Student: Which surface of the target, D-alanyl-D-alanine dipeptidase, does this antibody Fv cover?
Target sequence: MRMYRTLFLVVSALFFLTFQSNDESPLVNIDQFDSTFTYDVRYATDDNFLKQTVYDCVQCLLIPEVAEALVDANNYFCELGYMIKLYDCYRPLSVQKKMWEIYPNPGYVGNPYGSGSIHNRGAAIDMTIVKLDGTPLDMGSDYDFFGKAAHIDHPHNETITANRKQLWSVMKKFGFSPIRTEWWHFNYDAKNYGLKVLDIDFDCE
Starting design: VH: EVQLEESGGGLVTPGGSLRLSCAASGYIYDDAIESWVRQTPEKRLEWVAFITDVGGLTSYPDTVKGRFTISRDDAKNTLYLQMSSLQSEDTAMYYCTRLDIKYKDYWGRGTTLTVSS VL: QAVVTQESALTTSPGETVTLTCRSSTGGGGQKMIANWVQEKPDHLFTGLIGATNKRYAGVPVRFSGSLIGGKAALTITGAQTEDEAIYFCALIYNGLRVFGGGTKLTVL

Predicted starting complex, target first:
């Protein structure tokens, strides 16, 4: 019995290694892990604050550890009867530069010639939670609203406060921290020092 | 590794009240989703209450809303179900459940509630 | 209201692949559904298997998998074992509802 279990585990491990890609991208597509995510990637449309399409397709790419943590968070939200709606994930540095050329304002676009963005490192997510019919919870402002109503310390009514608390508390459980100015933006926790800025293109069909 | 033990079941007349308890032992993570599920004599399962660690958010089906209250005492690692206005259709085996942050799902062995004259 | 339907009974043999299904009377209607699966063995022994439609709970054997096929939730046991003889319940979460099916008795001969 032990010998059969050991042999089976070894064969299974070899199978998994054989199916891993020979390409060594530091990023994985979240679709490989979970099909319950929903998407509203506005940078793949002209319906964004830049009024221009800057992505060629919809993909959510992340560092593998970040992708796993996001899947775990979504499993928790699913148990509550919600799903994650993704606005943005990894953003290639070339896209960050394009956004900066369109709108060179550090209040709206992180300067790609300085430190860039955690999005460029595959370790940030812009997101909300939605009911299973796709209706988003009221968070006090829309995604990419760059005013005080989007700030995490801005006072809101009881409903918005409770909705934000659900979002932030679950994300914090799984190693994500919001930033002060954007209720929707989450960085994976800072022990990931040395994360590199990446310029890997999306693999669009 | 975690064990859940329900208690407080018994025989109650219609209109009565009862509180169920669920004691958790072993290595317990703070962050969990907890619930009460009942199995009727017809062997159907029904969710009756659930509580999260996020602001104590609770949820109930319409069949028990206003009559049942789920609550938790974190210092005692104990989950409660306060039931009032009990009716014969509330007769069931009541189980507590716990889903922890490591995605481990635990069920207790149940406690029986009988509502009868 | 909503009724969640499962096969009442299924029979399989050790080593076979068997799929249990779970369907809502109102259907998904284009909305997402989330399914959970739980196993009941004799003497009221409940074990959670699958949450979030396709995520195995920690410690659950890899032979159990969950999916959503054509608007139905499915539990697949790949290489069924004699100890898998049990009653299997699904629960569907949708439209603000959380509803259990009637359970499927799986016999492994």
């Amino acid at each position: 019995m032990r010998m059969y279990r050991t042999l089976f585990l070894v064969v299974s491990a070899l199978f998994f290694l054989t199916f891993q890609s020979n390409d060594e991208s530091p990023l994985v597509n979240i679709d490989q892990f979970d099909s319950t995510f929903t998407y509203d990637v506005r940078y793949a449309t002209d319906d964004n604050f830049l009024k221009q399409t800057v992505y060629d397709c919809v993909q959510c790419l992340l560092i593998p550890e970040v992708a796993e943590a996001l899947v775990d968070a979504n499993n928790y939200f699913c148990e509550l009867g919600y799903m994650i709606k993704l606005y943005d994930c990894y953003r290639p540095l070339s896209v960050q530069k394009k956004m900066w050329e369109i709108y060179p304002n550090p209040g709206y676009v992180g300067n790609p010639y300085g430190s860039g963005s955690i999005h460029n490192r595959g370790a940030a997510i812009d997101m909300t939670i939605v009911k299973l019919d796709g209706t988003p919870l009221d968070m006090g402002s829309d995604y990419d609203f760059f005013g005080k109503a989007a700030h995490i310390d801005h006072p809101h009514n009881e409903t918005i406060t409770a909705n934000r608390k659900q979002l932030w508390s679950v994300m914090k459980k799984f190693g994500f921290s919001p930033i002060r100015t954007e209720w929707w933006h989450f960085n994976y926790d800072a022990k990931n020092y040395g994360l590199k800025v990446l310029d890997i293109d999306f693999d669009c069909e | 590794e975690v064990q859940l033990e329900e208690s407080g079941g018994g025989l109650v007349t219609p209109g009565g009240s009862l509180r169920l308890s669920c004691a958790a032992s072993g290595y317990i993570y703070d962050d969990a989703i907890e619930s009460w599920v009942r199995q009727t004599p017809e062997k159907r399962l029904e969710w009756v209450a659930f509580i999260t660690d996020v602001g104590g958010l609770t949820s109930y089906p319409d069949t028990v809303k206003g009559r049942f209250t789920i609550s938790r005492d974190d210092a005692k690692n104990t989950l409660y179900l306060q039931m009032s206005s009990l009716q014969s259709e509330d007769t069931a085996m009541y189980y507590c459940t716990r889903l922890d942050i490591k995605y481990k799902d635990y069920w207790g062995r149940g406690t029986t509630l009988t509502v009868s004259s | 209201q909503a009724v969640v339907t499962q096969e009442s009974a299924l029979t399989t043999s050790p080593g076979e692949t068997v799929t249990l299904t779970c369907r809502s009377s109102t259907g998904g209607g284009g909305q997402k559904m989330i399914a959970n699966w739980v196993q009941e063995k004799p003497d009221h022994l409940f074990t959670g298997l699958i949450g979030a439609t396709n995520k195995r709970y920690a410690g659950v054997p890899v032979r159990f998998s969950g999916s959503l096929i054509g608007g139905k939730a499915a539990l697949t046991i790949t290489g069924a074992q004699t100890e898998d003889e049990a009653i299997y319940f699904c629960a569907l979460i949708y439209n603000g509802l959380r509803v259990f099916g009637g359970g499927t008795k799986l016999t492994v001969l």

Tutor: It covers helical stretches around Y76, E79, L80 and K173, and a neighboring patch around T36, M83 and L132. Target residues have no prefix; H: and L: mark the binder's heavy and light chains, each numbered sequentially. All structures and binding outcomes here are computed, not measured.

Student: If we introduce H:L99A/L:A52Y, should we expect the binder to improve?

Tutor: No, expect a large decline. Alanine loses the leucine's packing against E79, while tyrosine in CDR-L2 trades C78 for E79. Lost packing or added bulk could be responsible.

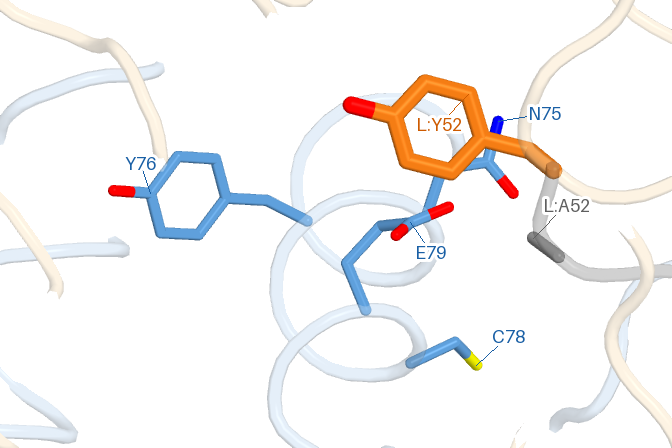
L:A52Y near N75, C78 and E79, with old side chains gray, new ones orange and target residues blue. The close-ups each come from a single predicted structure, whose polar contacts are dashed; the text goes by what most predictions agree on, which may be fewer bonds.

Student: Will the target be bound less tightly after H:I33V/H:D53I?

Tutor: No, about equally tightly, by prediction. Valine keeps L80 but loses Y76. Isoleucine gives up the aspartate's hydrogen bond to Y76 and salt bridge to K173, so those bonds seem dispensable.

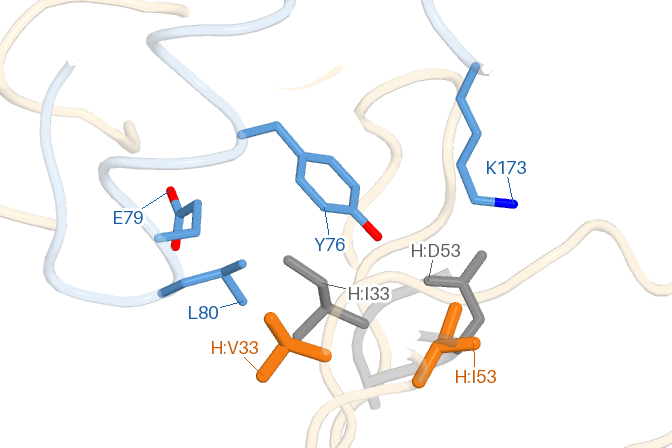
H:I33V/H:D53I near Y76, L80 and K173.

Student: Should I prioritize H:D53E/L:N36Q/L:G51R/L:N54F?

Tutor: No, predicted binding falls sharply. L:Q36 keeps the hydrogen bond to E79 and framework L:R51 adds a salt bridge there, but H:Y103 loses its own bond to E79. Neither H:E53 nor L:F54 makes steady contact. Arginine may crowd a space suited to glycine.

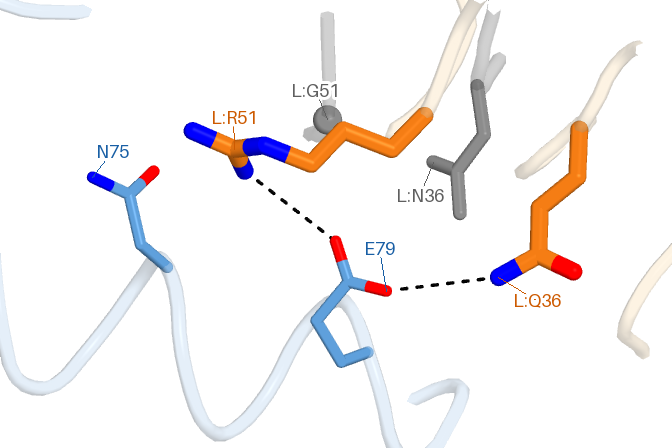
L:G51R/L:N36Q near N75 and E79.

Student: Any binding penalty from H:V54P/L:N36D?

Tutor: None predicted, and no bonus either. Proline in CDR-H2 keeps S169 and trades K165 and Q166 for K173. Aspartate swaps a hydrogen bond to E79 for a nearby like charge, and the contacts don't explain why that is tolerated.

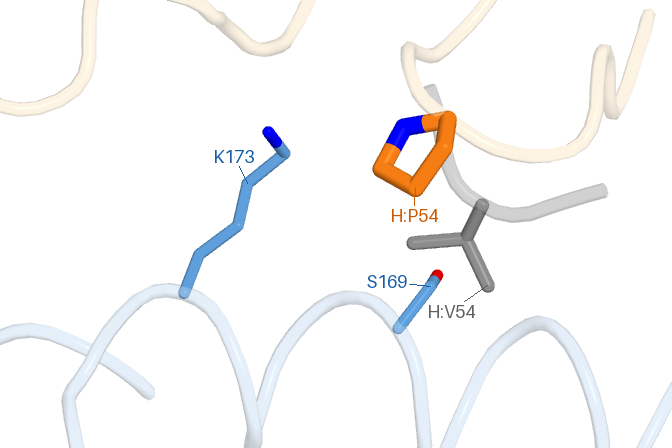
H:V54P near S169 and K173, with the old binder superimposed on the new pose.

Student: Should we expect improvement from H:V54I/L:Y94F?

Tutor: No, expect no meaningful change. Isoleucine exchanges K165 for K173, and either aromatic ring only grazes L132.

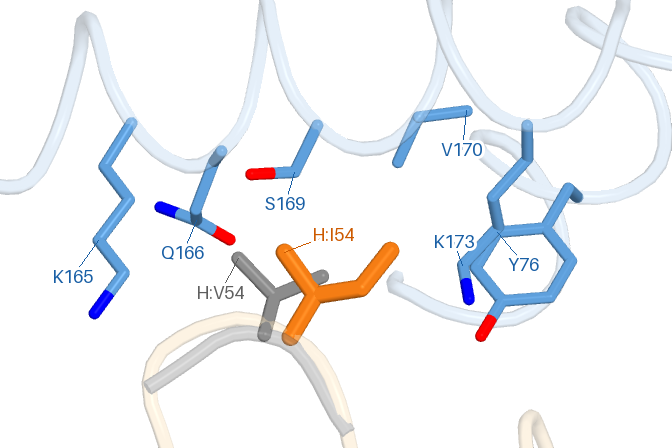
H:V54I near K165, Q166, S169 and K173.

Student: Is the target held less tightly after H:V54I/L:G96E?

Tutor: No, more tightly in the prediction, making this the running best. Isoleucine rests on S169, V170 and K173, and glutamate in CDR-L3 forms a salt bridge to K131, where glycine had no steady contact. The previous mutant also had H:V54I, which points toward the glutamate without isolating it.

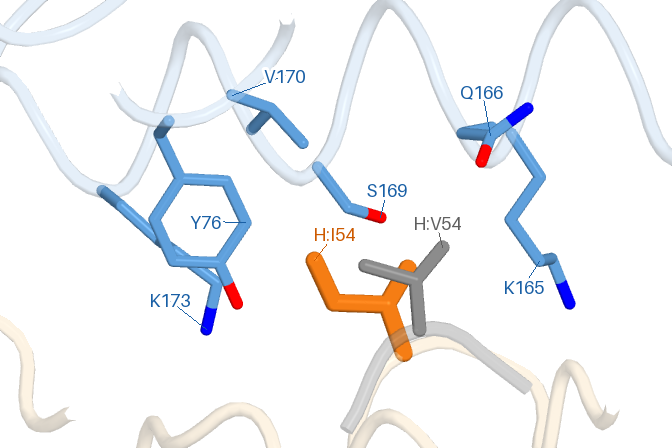
H:V54I near S169, V170 and K173.

Student: Does H:I33Y/L:A52G deserve priority?

Tutor: No, predicted binding drops steeply. Tyrosine keeps L80 but loses Y76, while glycine gives up alanine's packing on N75 and C78 and its backbone hydrogen bond to E79. The K131 salt bridge also disappears. Valine lost Y76 without evident harm, so I suspect the ring's bulk or the missing methyl.

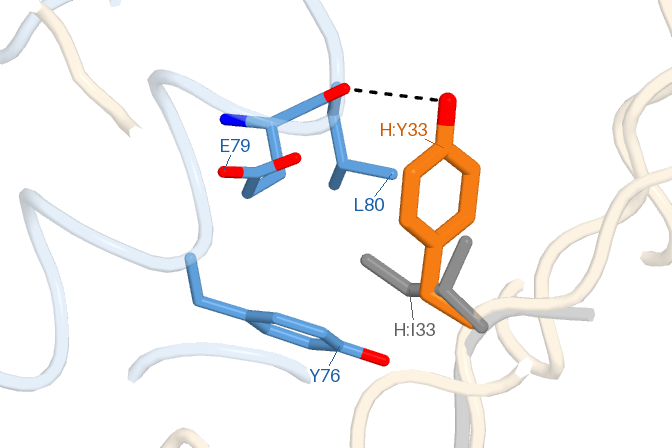
H:I33Y near Y76, E79 and L80.

Student: Is there a penalty for H:I33T/L:K32R/L:N36L/L:Y94F?

Tutor: Neither penalty nor bonus is predicted. Threonine, branched like isoleucine, keeps L80 and hydrogen-bonds to Y76. Arginine keeps M83, reaches T36 and trades a backbone bond with L132 for a bond to F37's backbone. L:F94 has no steady contact, and L:L36 drops the hydrogen bond to E79, which again looks optional.

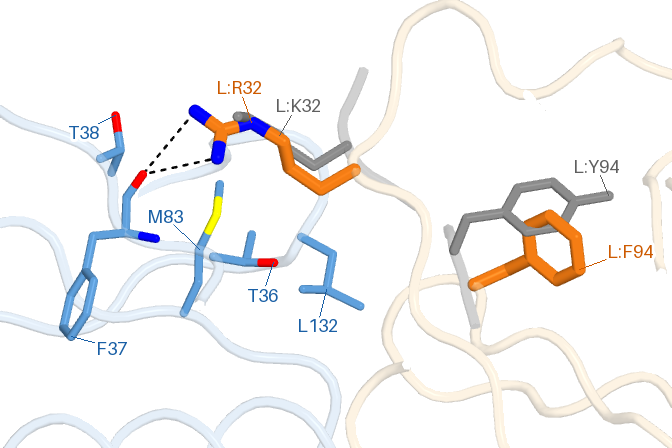
L:K32R/L:Y94F near T36, F37, M83 and L132.

Student: Would you expect H:D53W/H:I101D/L:I34F/L:R98K to improve the binder?

Tutor: No, expect a decline. Tryptophan replaces the K173 salt bridge with packing on Y76, V170 and K173, and phenylalanine adds T36 and M83. But H:D101 loses F174, and L:K98 loses the arginine's bond to E79's backbone. Those losses may outweigh the added packing.

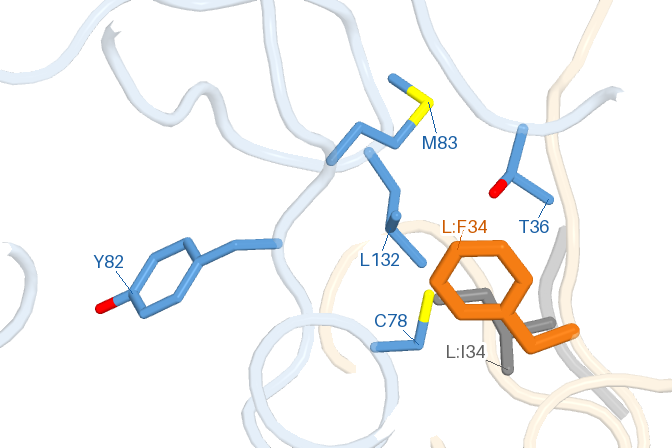
L:I34F near T36, C78, M83 and L132.

Student: Does binding loosen after H:I33D/H:F50Y?

Tutor: Yes, it is predicted to be far weaker, and no reliable pose emerges to give new contacts. Isoleucine lay against Y76 and L80, and phenylalanine brushed L80. A charge beside that greasy patch is plausibly costly, though the added hydroxyl could matter too.

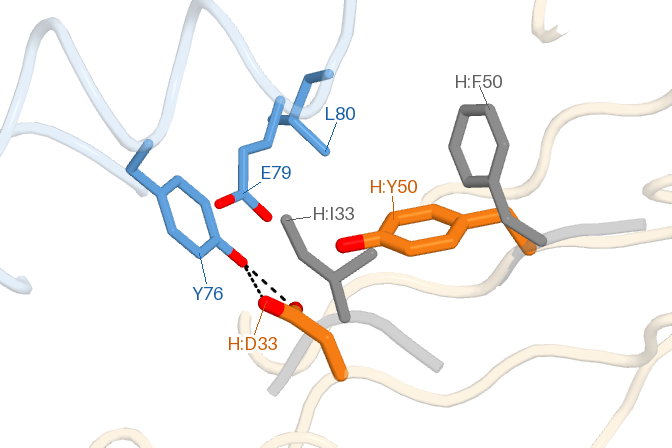
H:I33D/H:F50Y near Y76, E79 and L80, in an uncertain pose.

Student: Should H:I101A/L:G51N be high on my list?

Tutor: No, predicted binding falls a long way. Alanine in CDR-H3 loses the packing on K173 and F174. Asparagine hydrogen-bonds to E79, but H:Y103 loses that bond, as it did with L:G51R. Either the smaller H:101 or the larger L:51 could explain it.

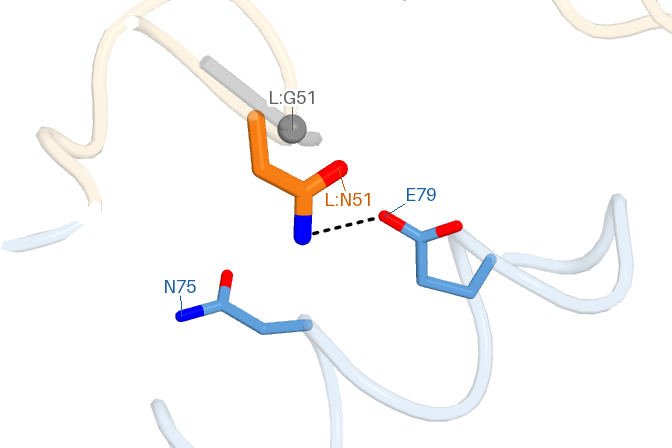
L:G51N near N75 and E79.

Student: Any cost to H:I54H/L:A52F/L:I93Y/L:R98Y?

Tutor: Yes, a large predicted penalty, with no trustworthy pose. Rings replace residues that packed around V170 and C78, grazed L132 and bonded to E79's backbone. No single culprit is identifiable, but every mutant changing L:A52 has fared badly, suggesting a snug fit.

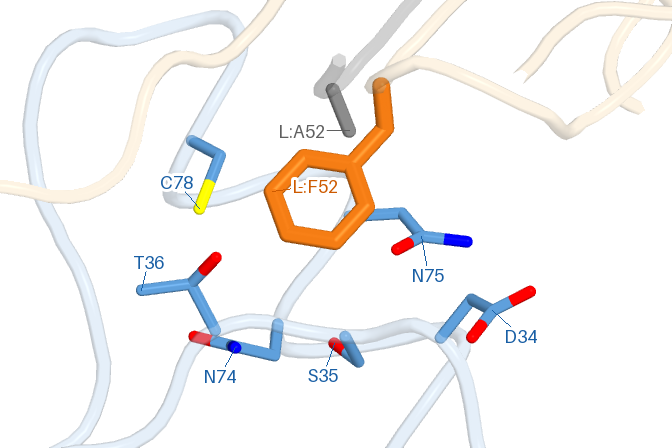
L:A52F near T36, N75 and C78, in an uncertain pose.

Student: If we introduce H:Y103L/L:Y94G, should binding improve?

Tutor: No, expect it to decline. Leucine keeps N75 but cannot hydrogen-bond to E79. Glycine grazes L132 as tyrosine did, yet may loosen CDR-L3, since L:E96 loses its salt bridge.

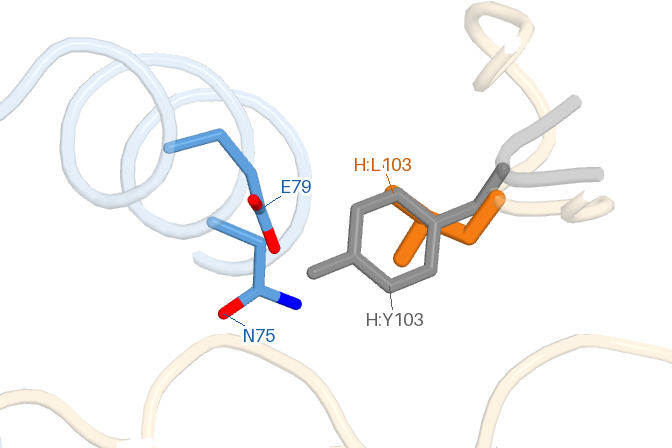
H:Y103L near N75 and E79.

Student: Will the target be bound less tightly after H:L99K/H:K102R?

Tutor: No, the prediction is tighter binding, and this becomes the running best. Lysine keeps the leucine's packing on E79 and adds a salt bridge, so it seems to suit that acid in both shape and charge. Arginine newly reaches D72 and F174, despite the like charge of K173 nearby. Either may contribute. Meanwhile, H:D30 takes over H:D31's salt bridge to K173.

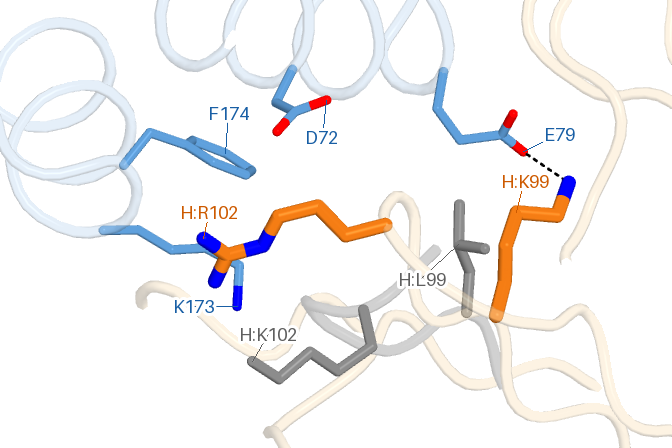
H:K102R/H:L99K near D72, E79, K173 and F174.

Student: Should I prioritize H:D53E/H:D100E/L:M33I/L:I34V?

Tutor: Yes, predicted binding rises, so it is the new running best. Valine in CDR-L1 keeps C78 and L132 and adds T36, which L:I33 now brushes. Neither glutamate makes steady contact, so H:53 relinquishes Y76 and K173. Elsewhere, H:I33 and H:T52 pack on L80, and H:R102 no longer sits close to K173. Better seating is plausible, but no replacement earns individual credit.

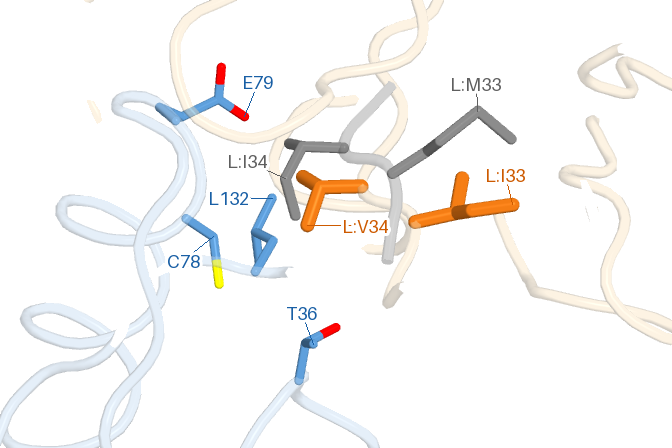
L:I34V/L:M33I near T36, C78 and L132.

Student: Any penalty from H:E34M/H:I54V/L:Y57F/L:E96D?

Tutor: None predicted, nor any bonus. Valine loses Y76 but keeps S169, V170 and K173. H:34 and L:57 make no steady contact before or after. L:D96 only skims K131, but the glutamate's salt bridge was already gone.

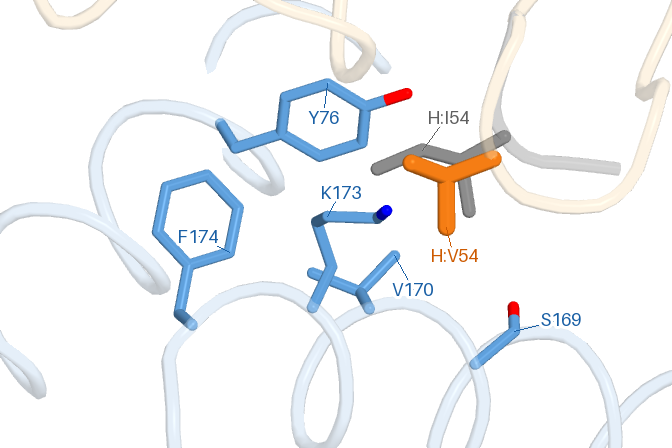
H:I54V near Y76, S169, V170 and K173.

Student: Which design is best overall?

Tutor: The one carrying H:D53E/H:V54I/H:L99K/H:D100E/H:K102R/L:M33I/L:I34V/L:G96E. It is predicted to bind far better than the start, with a confidently modelled interface.
Final design: VH: EVQLEESGGGLVTPGGSLRLSCAASGYIYDDAIESWVRQTPEKRLEWVAFITEIGGLTSYPDTVKGRFTISRDDAKNTLYLQMSSLQSEDTAMYYCTRKEIRYKDYWGRGTTLTVSS VL: QAVVTQESALTTSPGETVTLTCRSSTGGGGQKIVANWVQEKPDHLFTGLIGATNKRYAGVPVRFSGSLIGGKAALTITGAQTEDEAIYFCALIYNELRVFGGGTKLTVL

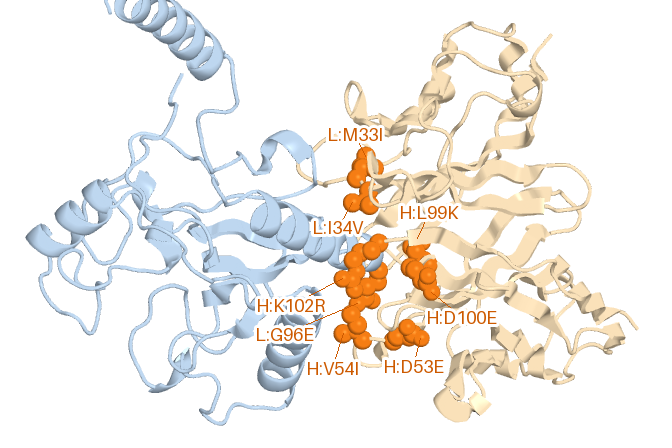
The whole final complex, with the target pale blue, the binder pale orange and side chains that differ from the start as orange spheres.

Student: What does this target want from a binder?

Tutor: Replacements came in groups, so these preferences are inferences. The predictions favor surrounding E79 with lysine at H:99, arginine at L:98 and the backbone of L:A52, while keeping tyrosine at H:103. They favor compact, uncharged side chains at H:33 against Y76 and L80, and at H:54 against S169 and V170. Isoleucine suits H:101, which ends up against N75, Y76 and E79, with H:R102 covering D72 and F174. An acid at H:30 complements K173, and valine at L:34 fits among T36, C78 and L132.

The side-chain bonds of H:53 and L:36 appear optional. The predictions argue against a ring or an acid at H:33, shortening H:99 or H:101, resizing L:A52, and enlarging L:G51, even when that adds a bond to E79.